Side-chain changes in a minibinder against the UPF0311 protein AQPW35_19540

The surface covered by the binder comprised a short, largely nonpolar helix, the loop following it, and a neighbouring, more polar patch of strands and loops. It belonged to the UPF0311 protein AQPW35_19540 from Pseudomonadota, and the binder was a miniprotein of 66 residues. All structures and outcomes described here were computed, and none was measured in an experiment.

Target sequence: MTDLPDPSIPGLQHAFDIHAEVNAPLTSGPGTNGERKHIVITGGWLRGPLLNGRILPGGSDWLWQRPDGTAEINAHYTVQLDDGTPVYLRNLGLRHAEPAVLARLLAREPVHPSEYYFRTAPVFDAPDGPHAWLRNRCFVGSARPGPGHVRIAVYLVT

Starting binder sequence: SEEMELIAEIAARQIERKGLEALREVLRTFKYALGLSDDEYAELTRRAKEILRRHAGDGGANLKFN

The predicted pose of the binder on its target:
């Protein structure tokens, strides 16, 4: 009798950090089932052992704030790698905090990243060539908002 | 509740930083992001106004809010 192996246990390898420069959110105010926020991404950079480049202007996060304390992140932008290659990035994720922590985040008061959940799963559309491997891997991001920016530590799921 | 009072304190601090004219904006943002019922929103509003009056000292009991 031959048993099939269990799925392999995945690991995480730090791949690069993202520093995304952002404008203040444009919001329509509360609606029936949530609040849409539009957050223009104006620039920034990627730096790390697996990928290096800059963020081109013209991207945005179409964030959806649910009434349960969860924000759905839906960010789209292009990065230009140090070799000049443009790579499209779609970064979907969730930010969730308990009510009092969320209130402090909304009030722009200091909140340690361990007090909330802010995780993403970025997806890349890279052209053929040396960056094509980006299309064949899963990544996770761990994000922290800051003044005028969001910092994301991106990990390759191994 | 104790959690509601904490949230009201946070809201009041933000209103103080932004100015009293921002009271409605701040409290509505909290209502929606936290999923507060109309009754909870009224209670948050009541608590935040009381905190603001208390922080204003002698004249605070007569503060009017738009």
């Amino acid at each position: 009798m031959t048993d099939l192996p269990d799925p392999s246990i995945p690991g995480l390898q730090h791949a690069f950090d993202i520093h995304a420069e952002v404008n203040a959110p444009l919001t329509s105010g509360p609606g029936t089932n949530g609040e849409r926020k539009h957050i223009v991404i104006t620039g920034g950079w990627l730096r790390g052992p697996l990928l290096n480049g800059r963020i081109l202007p013209g991207g945005s996060d179409w964030l959806w704030q649910r009434p349960d304390g969860t924000a759905e992140i839906n960010a789209h932008y292009t990065v230009q790698l140090d070799d000049g290659t443009p790579v499209y990035l779609r970064n979907l994720g969730l930010r969730h905090a308990e009510p009092a922590v969320l209130a402090r985040l909304l009030a722009r008061e200091p909140v340690h990243p361990s007090e909330y959940y802010f995780r993403t799963a970025p997806v890349f559309d890279a052209p053929d060539g040396p960056h094509a491997w980006l299309r064949n891997r899963c990544f996770v991001g761990s994000a922290r908002p800051g003044p005028g920016h969001v910092r994301i530590a991106v990990y390759l799921v191994t | 509740s104790e959690e509601m009072e904490l949230i009201a304190e946070i809201a009041a601090r933000q209103i103080e930083r932004k100015g009293l004219e921002a009271l409605r904006e701040v409290l509505r943002t909290f209502k929606y992001a936290l999923g507060l019922s109309d009754d909870e929103y009224a209670e948050l509003t009541r608590r935040a106004k009381e905190i603001l009056r208390r922080h204003a000292g002698d004249g605070g009991a007569n503060l009017k809010f738009n």

In the starting model, the binder's first helix lay along the target helix. Its Glu3, Ile7, Ile10 and Gln14 followed the target from Pro99 to Ala107, while its Arg13 and Arg17 formed salt bridges with target Glu109. From the second helix, binder Thr29, Phe30 and Leu34 met the same target helix, while Tyr32, Ala33 and the loop residue Gly35 reached the adjoining strands and loops. A script chose the changes, and each variant was built on and compared with the incumbent, the best design up to that point.

1. The model suggested that E3I left affinity for the target lower than before. Glu3, near the start of the binder's first helix, had rested against target Pro99. Isoleucine kept no lasting contact, and binder Ile7 lost its hold on target Ala100. Although proline offers a nonpolar surface, a shorter, branched side chain may have been poorly placed to reach it. The starting design remained the incumbent.

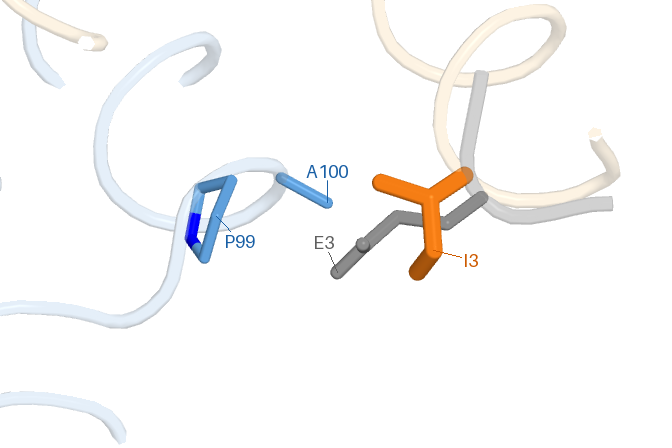
E3I beside target Pro99 and Ala100, with the old side chain in gray, the new one in orange and target residues in blue. Each close-up shows one of several predicted models, with close polar atoms joined by dashes; the discussion ignores those that don't recur across predictions.

2. T29E+Y32S yielded a binder predicted to be tighter. In the second helix, Glu29 retained the threonine's contact with target Leu106 and added a salt bridge to target Lys37. Tyr32 had lain against target Pro30, Gly34 and Glu35, hydrogen bonding to the backbone of Gly31 and Gly34; serine instead hydrogen bonded to Glu35. Binder Arg17 settled against target Glu109, while Gln14 lost its bond to the target's Leu106 backbone. The new charge pair was a plausible source of the gain, although the two changes were not separated. Both were carried forward.

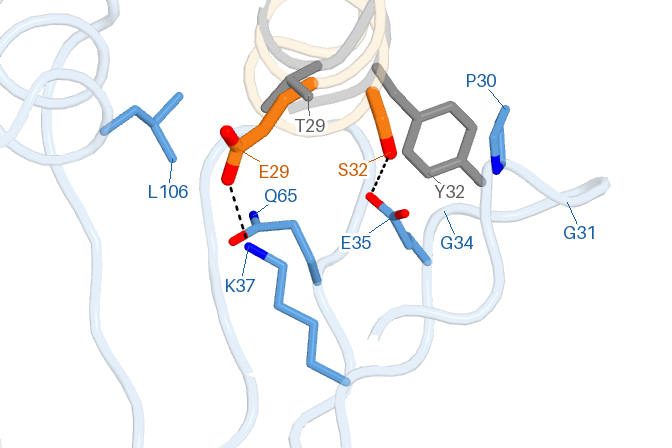
T29E+Y32S with target Pro30, Gly31, Gly34, Glu35, Lys37, Gln65 and Leu106.

3. For the E29A variant, binding was expected to be far weaker than the incumbent's, and the model could no longer place the binder reliably. Alanine lacks both the carboxylate that had paired with target Lys37 and most of the chain that had touched Leu106. This single change indicated that the incumbent depended on Glu29, without distinguishing between those roles, and it was discarded.

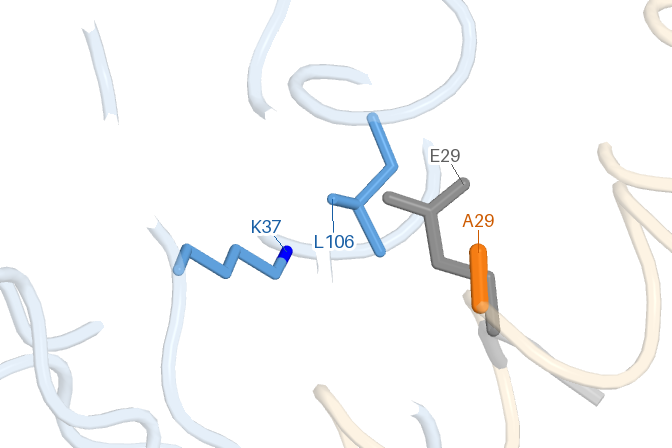
E29A with target Lys37 and Leu106.

4. According to the model, Q14M+R17H lowered affinity sharply, leaving no trustworthy arrangement of the complex. In the first helix, Gln14 had touched target Ala107, while Arg17 had bonded to that residue's backbone and paired with Glu109. Histidine is shorter than arginine and mostly uncharged, and methionine cannot donate a hydrogen bond. Either could have weakened the hold on the end of the target helix, and neither was kept.

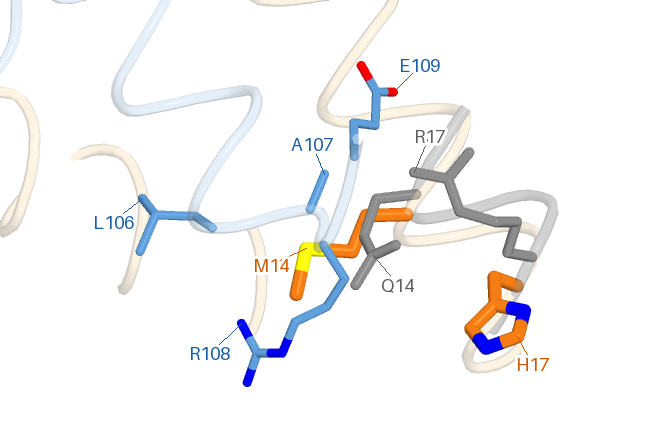
Q14M+R17H with target Leu106, Ala107, Arg108 and Glu109.

5. Applied to the incumbent, E3D+F30Y gave a looser predicted binder. Aspartate lost the contact that binder Glu3 had made with target Pro99. Tyr30 preserved the phenylalanine's packing against target Ala103 and Leu106 and added a hydrogen bond to the Ala103 backbone. Binder Gln14 regained its bond to Leu106, but Arg17 no longer lay against target Glu109, nor Ala33 against Leu106. The added hydrogen bonds apparently did not repay the lost packing, and the pair was set aside.

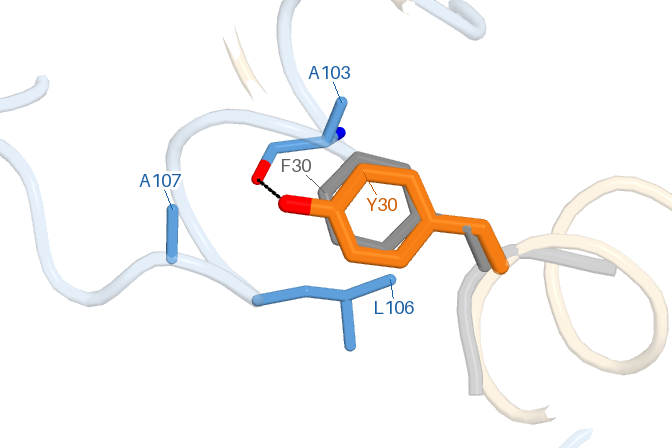
F30Y with target Ala103, Leu106 and Ala107.

6. With R17D+R28E, binding was expected to be much weaker, and no dependable complex emerged. Aspartate replaced binder Arg17, a partner of target Ala107 and Glu109, with a short side chain likely to repel the glutamate. Arg28, in the binder's second helix, had made no persistent contact. The charge reversal at position 17 was thus the more evident suspect, though it was not isolated. The incumbent stood.

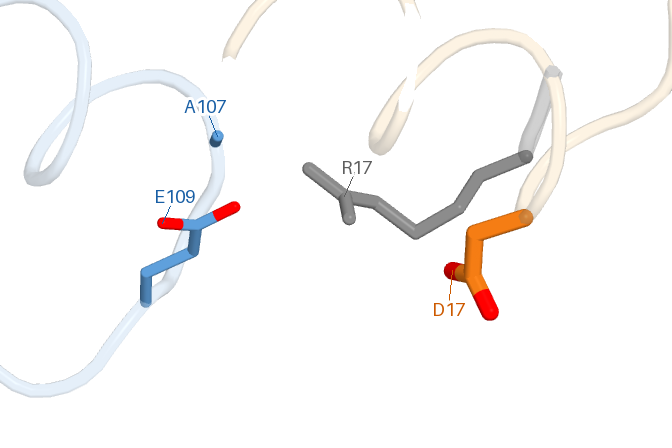
R17D with target Ala107 and Glu109.

7. The model indicated that Q14K+K18E raised affinity. Where binder Gln14 had only touched target Ala107, lysine lay against both Leu106 and Ala107 and hydrogen bonded to the Leu106 backbone. A long side chain with a positive tip suits the end of a helix, where backbone carbonyls are exposed. Position 18 stayed clear of the target before and after, though an indirect contribution remained possible. Binder Arg17 lost its packing against Glu109 but kept the salt bridge. This variant became the incumbent.

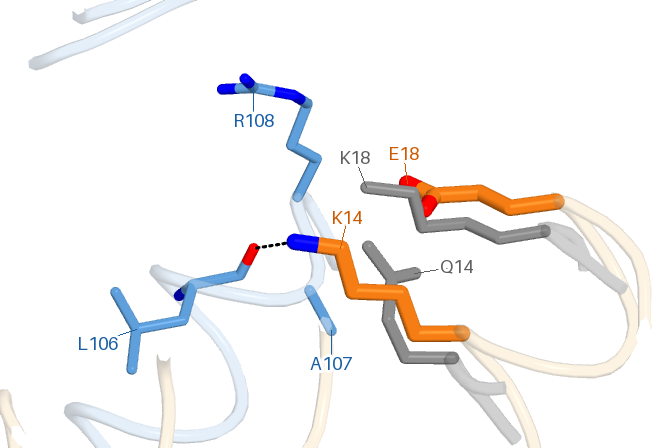
Q14K+K18E with target Leu106, Ala107 and Arg108.

8. I7V+L34K produced a far looser binder in the prediction, with no reliable position on the target. Binder Ile7 had covered target Pro99 and Ala103, and Leu34, from the second helix, had covered Pro99 and Leu102. Valine shortened one of these side chains, while lysine brought a charge to a nonpolar patch, probably the harsher disturbance. Both changes were dropped.

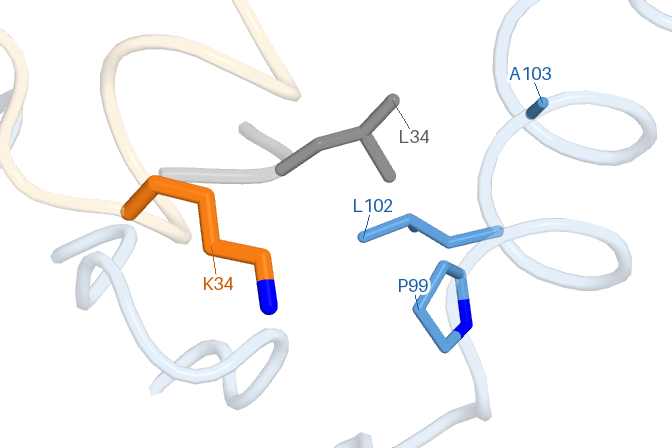
L34K with target Pro99, Leu102 and Ala103, the variant being superimposed on the earlier design's pose.

9. For the I10T variant, we expected stronger binding than the incumbent's. Threonine, midway along the first helix, touched target Ala103 and Arg104 just as isoleucine had. The differences lay elsewhere: binder Ile7 gained contact with target Ala100 and Arg28 formed a salt bridge with target Glu35, while Glu29 and Ala33 drew away from Leu106. The smaller, more polar side chain may have let the binder seat itself a little differently. The change was retained.

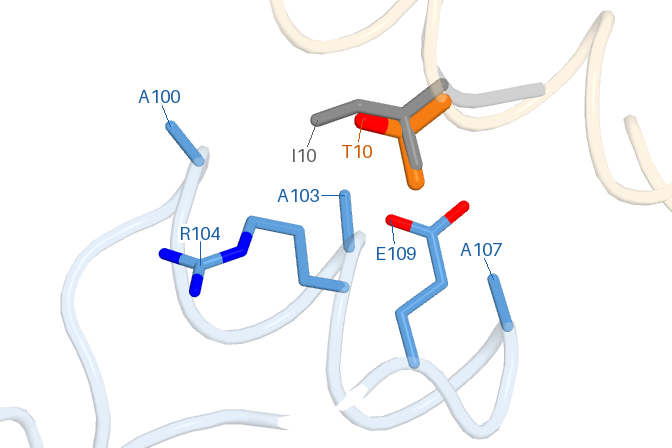
I10T with target Ala100, Ala103, Arg104, Ala107 and Glu109.

10. Modelled affinity fell steeply with E29M+F30V, and the binder's placement became uncertain. Methionine could not reproduce the salt bridge from binder Glu29 to target Lys37, and valine offered much less surface than Phe30 had laid against target Ala103 and Leu106. Since losing Glu29 alone had already been very costly, the result said little about valine itself. The pair was rejected.

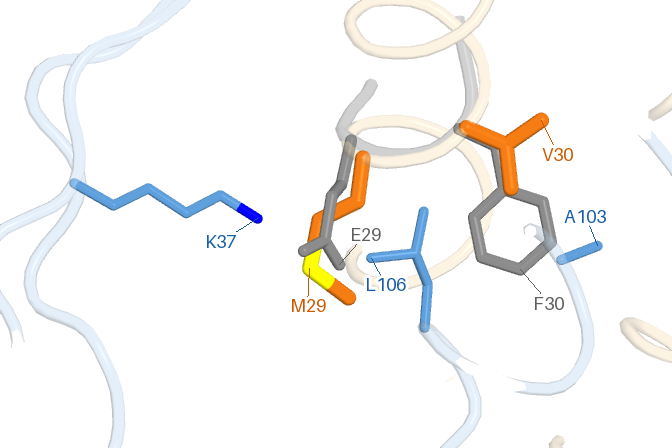
E29M+F30V with target Lys37, Ala103 and Leu106.

11. R13H+L34S, introduced into the incumbent, yielded a much looser predicted binder whose docking the model could not settle. Histidine was unlikely to sustain the salt bridge from binder Arg13 to target Glu109, and serine removed the nonpolar bulk that Leu34 had set against target Pro99 and Leu102. With both ends of the target helix affected, the loss could not be apportioned. Neither change was adopted.

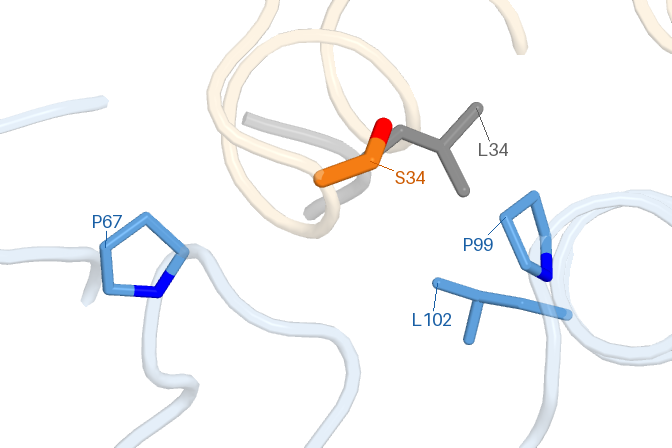
L34S with target Pro67, Pro99 and Leu102.

12. Binding of the T10V variant was expected to be weaker than the incumbent's. Valine, close to threonine in size and shape, kept the contacts with target Ala103 and Arg104, and binder Ala33 regained contact with Leu106. The contacts therefore did not explain the decline. As threonine had been preferred over both isoleucine and valine, its hydroxyl may have suited a site bordered by the charged Arg104. Thr10 stayed.

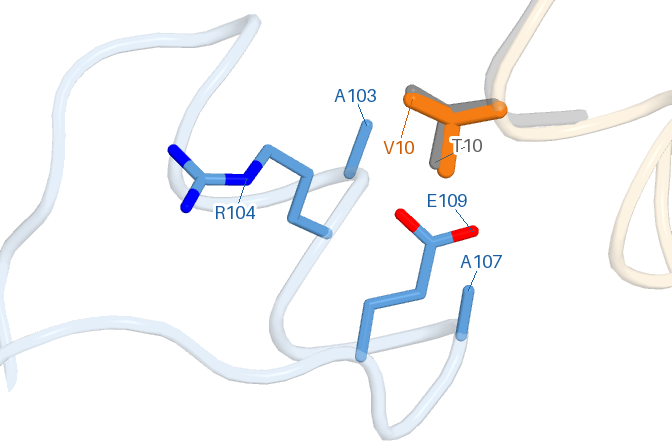
T10V with target Ala103, Arg104, Ala107 and Glu109.

13. The model suggested that E3S+E29V left affinity far lower. Binder Ser3 only grazed target Pro99 and Ala100, and Val29 made no sustained contact in place of the salt bridge to Lys37. Binder Lys14 also lost its bond to the target's Leu106 backbone. New contacts from binder Leu6 to Ala100 and from Ala33 to Leu106 seemed poor compensation for these polar links. The incumbent was unchanged.

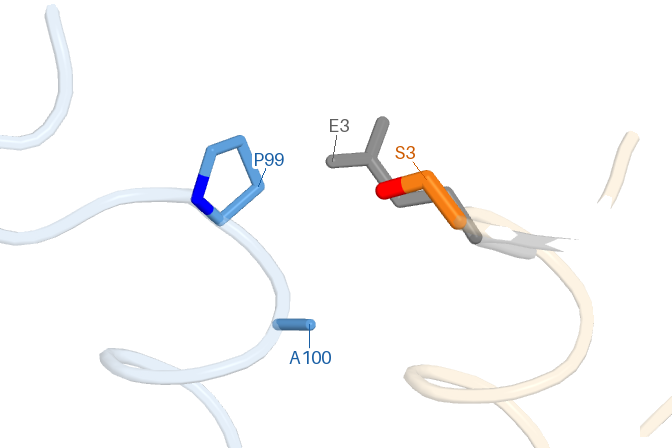
E3S with target Pro99 and Ala100.

14. R13M+E29K gave a binder predicted to be far looser, for which no credible complex was found. Methionine removed the charge with which binder Arg13 had engaged target Glu109, and lysine at position 29 set a positive charge where Glu29 had paired with target Lys37. Losing these salt bridges, and perhaps replacing one with repulsion, was a likely cause. The variant was abandoned.

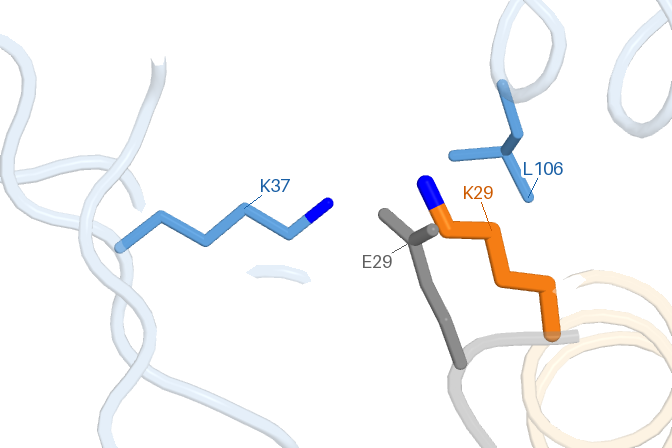
E29K with target Lys37 and Leu106, the variant being superimposed on the earlier design's pose.

15. For E3M+G35L, the expectation was of much weaker binding. Binder Met3 touched target Ala100 as well as Pro99. In the binder's loop, Leu35 spread over target Gly34, Glu35, Gln65, Arg66 and Pro67, but lost the glycine's backbone hydrogen bond to Pro67. Binder Leu6, Glu29 and Ala33 gained packing against the target helix, yet the Arg28 and Glu29 salt bridges and the Lys14 hydrogen bond disappeared. The leucine's bulk may have displaced the binder, although it was not tested alone. Neither change was kept.

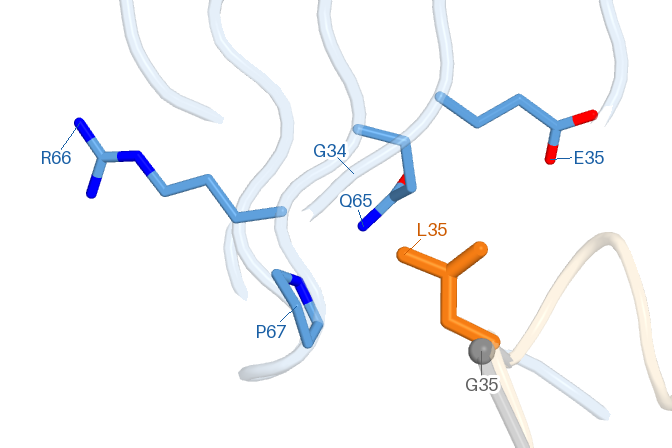
G35L with target Gly34, Glu35, Gln65, Arg66 and Pro67, the previous binder being superimposed on the new pose.

16. In the model, A33L reduced affinity greatly. Ala33, late in the second helix, had touched target Gln65 and shared a backbone hydrogen bond with Gly69. Leucine reached Gln65 and Leu106 but lost that bond, and the binder's Arg28 and Glu29 salt bridges and Lys14 hydrogen bond were again broken. Binder Leu6 gained contact with target Ala100, while Glu3 came close to the like-charged target Glu98. The larger side chain appeared to wedge the binder out of register, and alanine was retained.

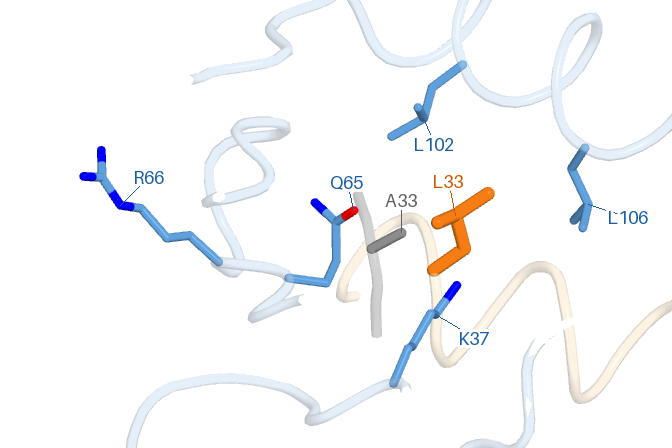
A33L with target Lys37, Gln65, Arg66, Leu102 and Leu106.

The best design overall was variant 9, which carried I10T+Q14K+K18E+T29E+Y32S. It was predicted to bind far better than the starting design, and its interface was modelled with confidence.

Final binder sequence: SEEMELIAETAARKIEREGLEALREVLREFKSALGLSDDEYAELTRRAKEILRRHAGDGGANLKFN

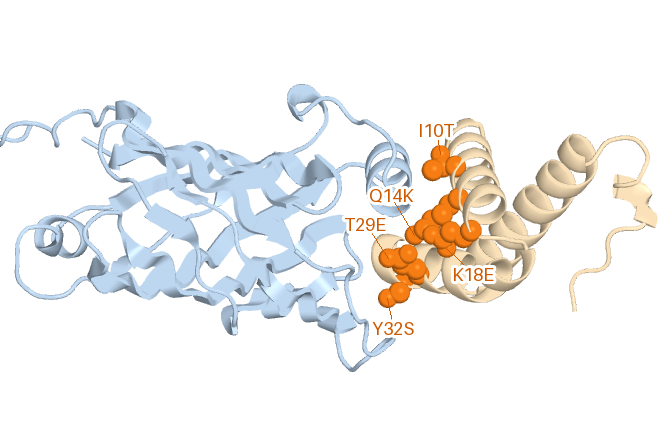
The whole final complex, with the target in pale blue, the binder in pale orange and the side chains that differ from the start as orange spheres.

The predictions favored a binder that covered the target helix with nonpolar side chains and secured its edges with polar ones. Binder Ile7, Phe30 and Leu34 supplied the cover over target Pro99, Ala100, Leu102, Ala103 and Leu106, with glutamate preferred at position 3 and the small, polar threonine at position 10. Long, positive side chains at 13, 14 and 17 suited target Glu109 and the backbone at the end of the helix, although these, like the nonpolar cover, were changed only in combinations. On the strand side, the best-supported preference was for glutamate at 29, opposite target Lys37, while Arg28 and Ser32 engaged target Glu35. Alanine at 33 and glycine at 35 allowed backbone hydrogen bonds to target Gly69 and Pro67. The predictions argued against removing or reversing the paired charges, putting polar residues at 34, and adding bulk at 33 or, less certainly, 35, where extra packing came with the loss of polar links across the interface.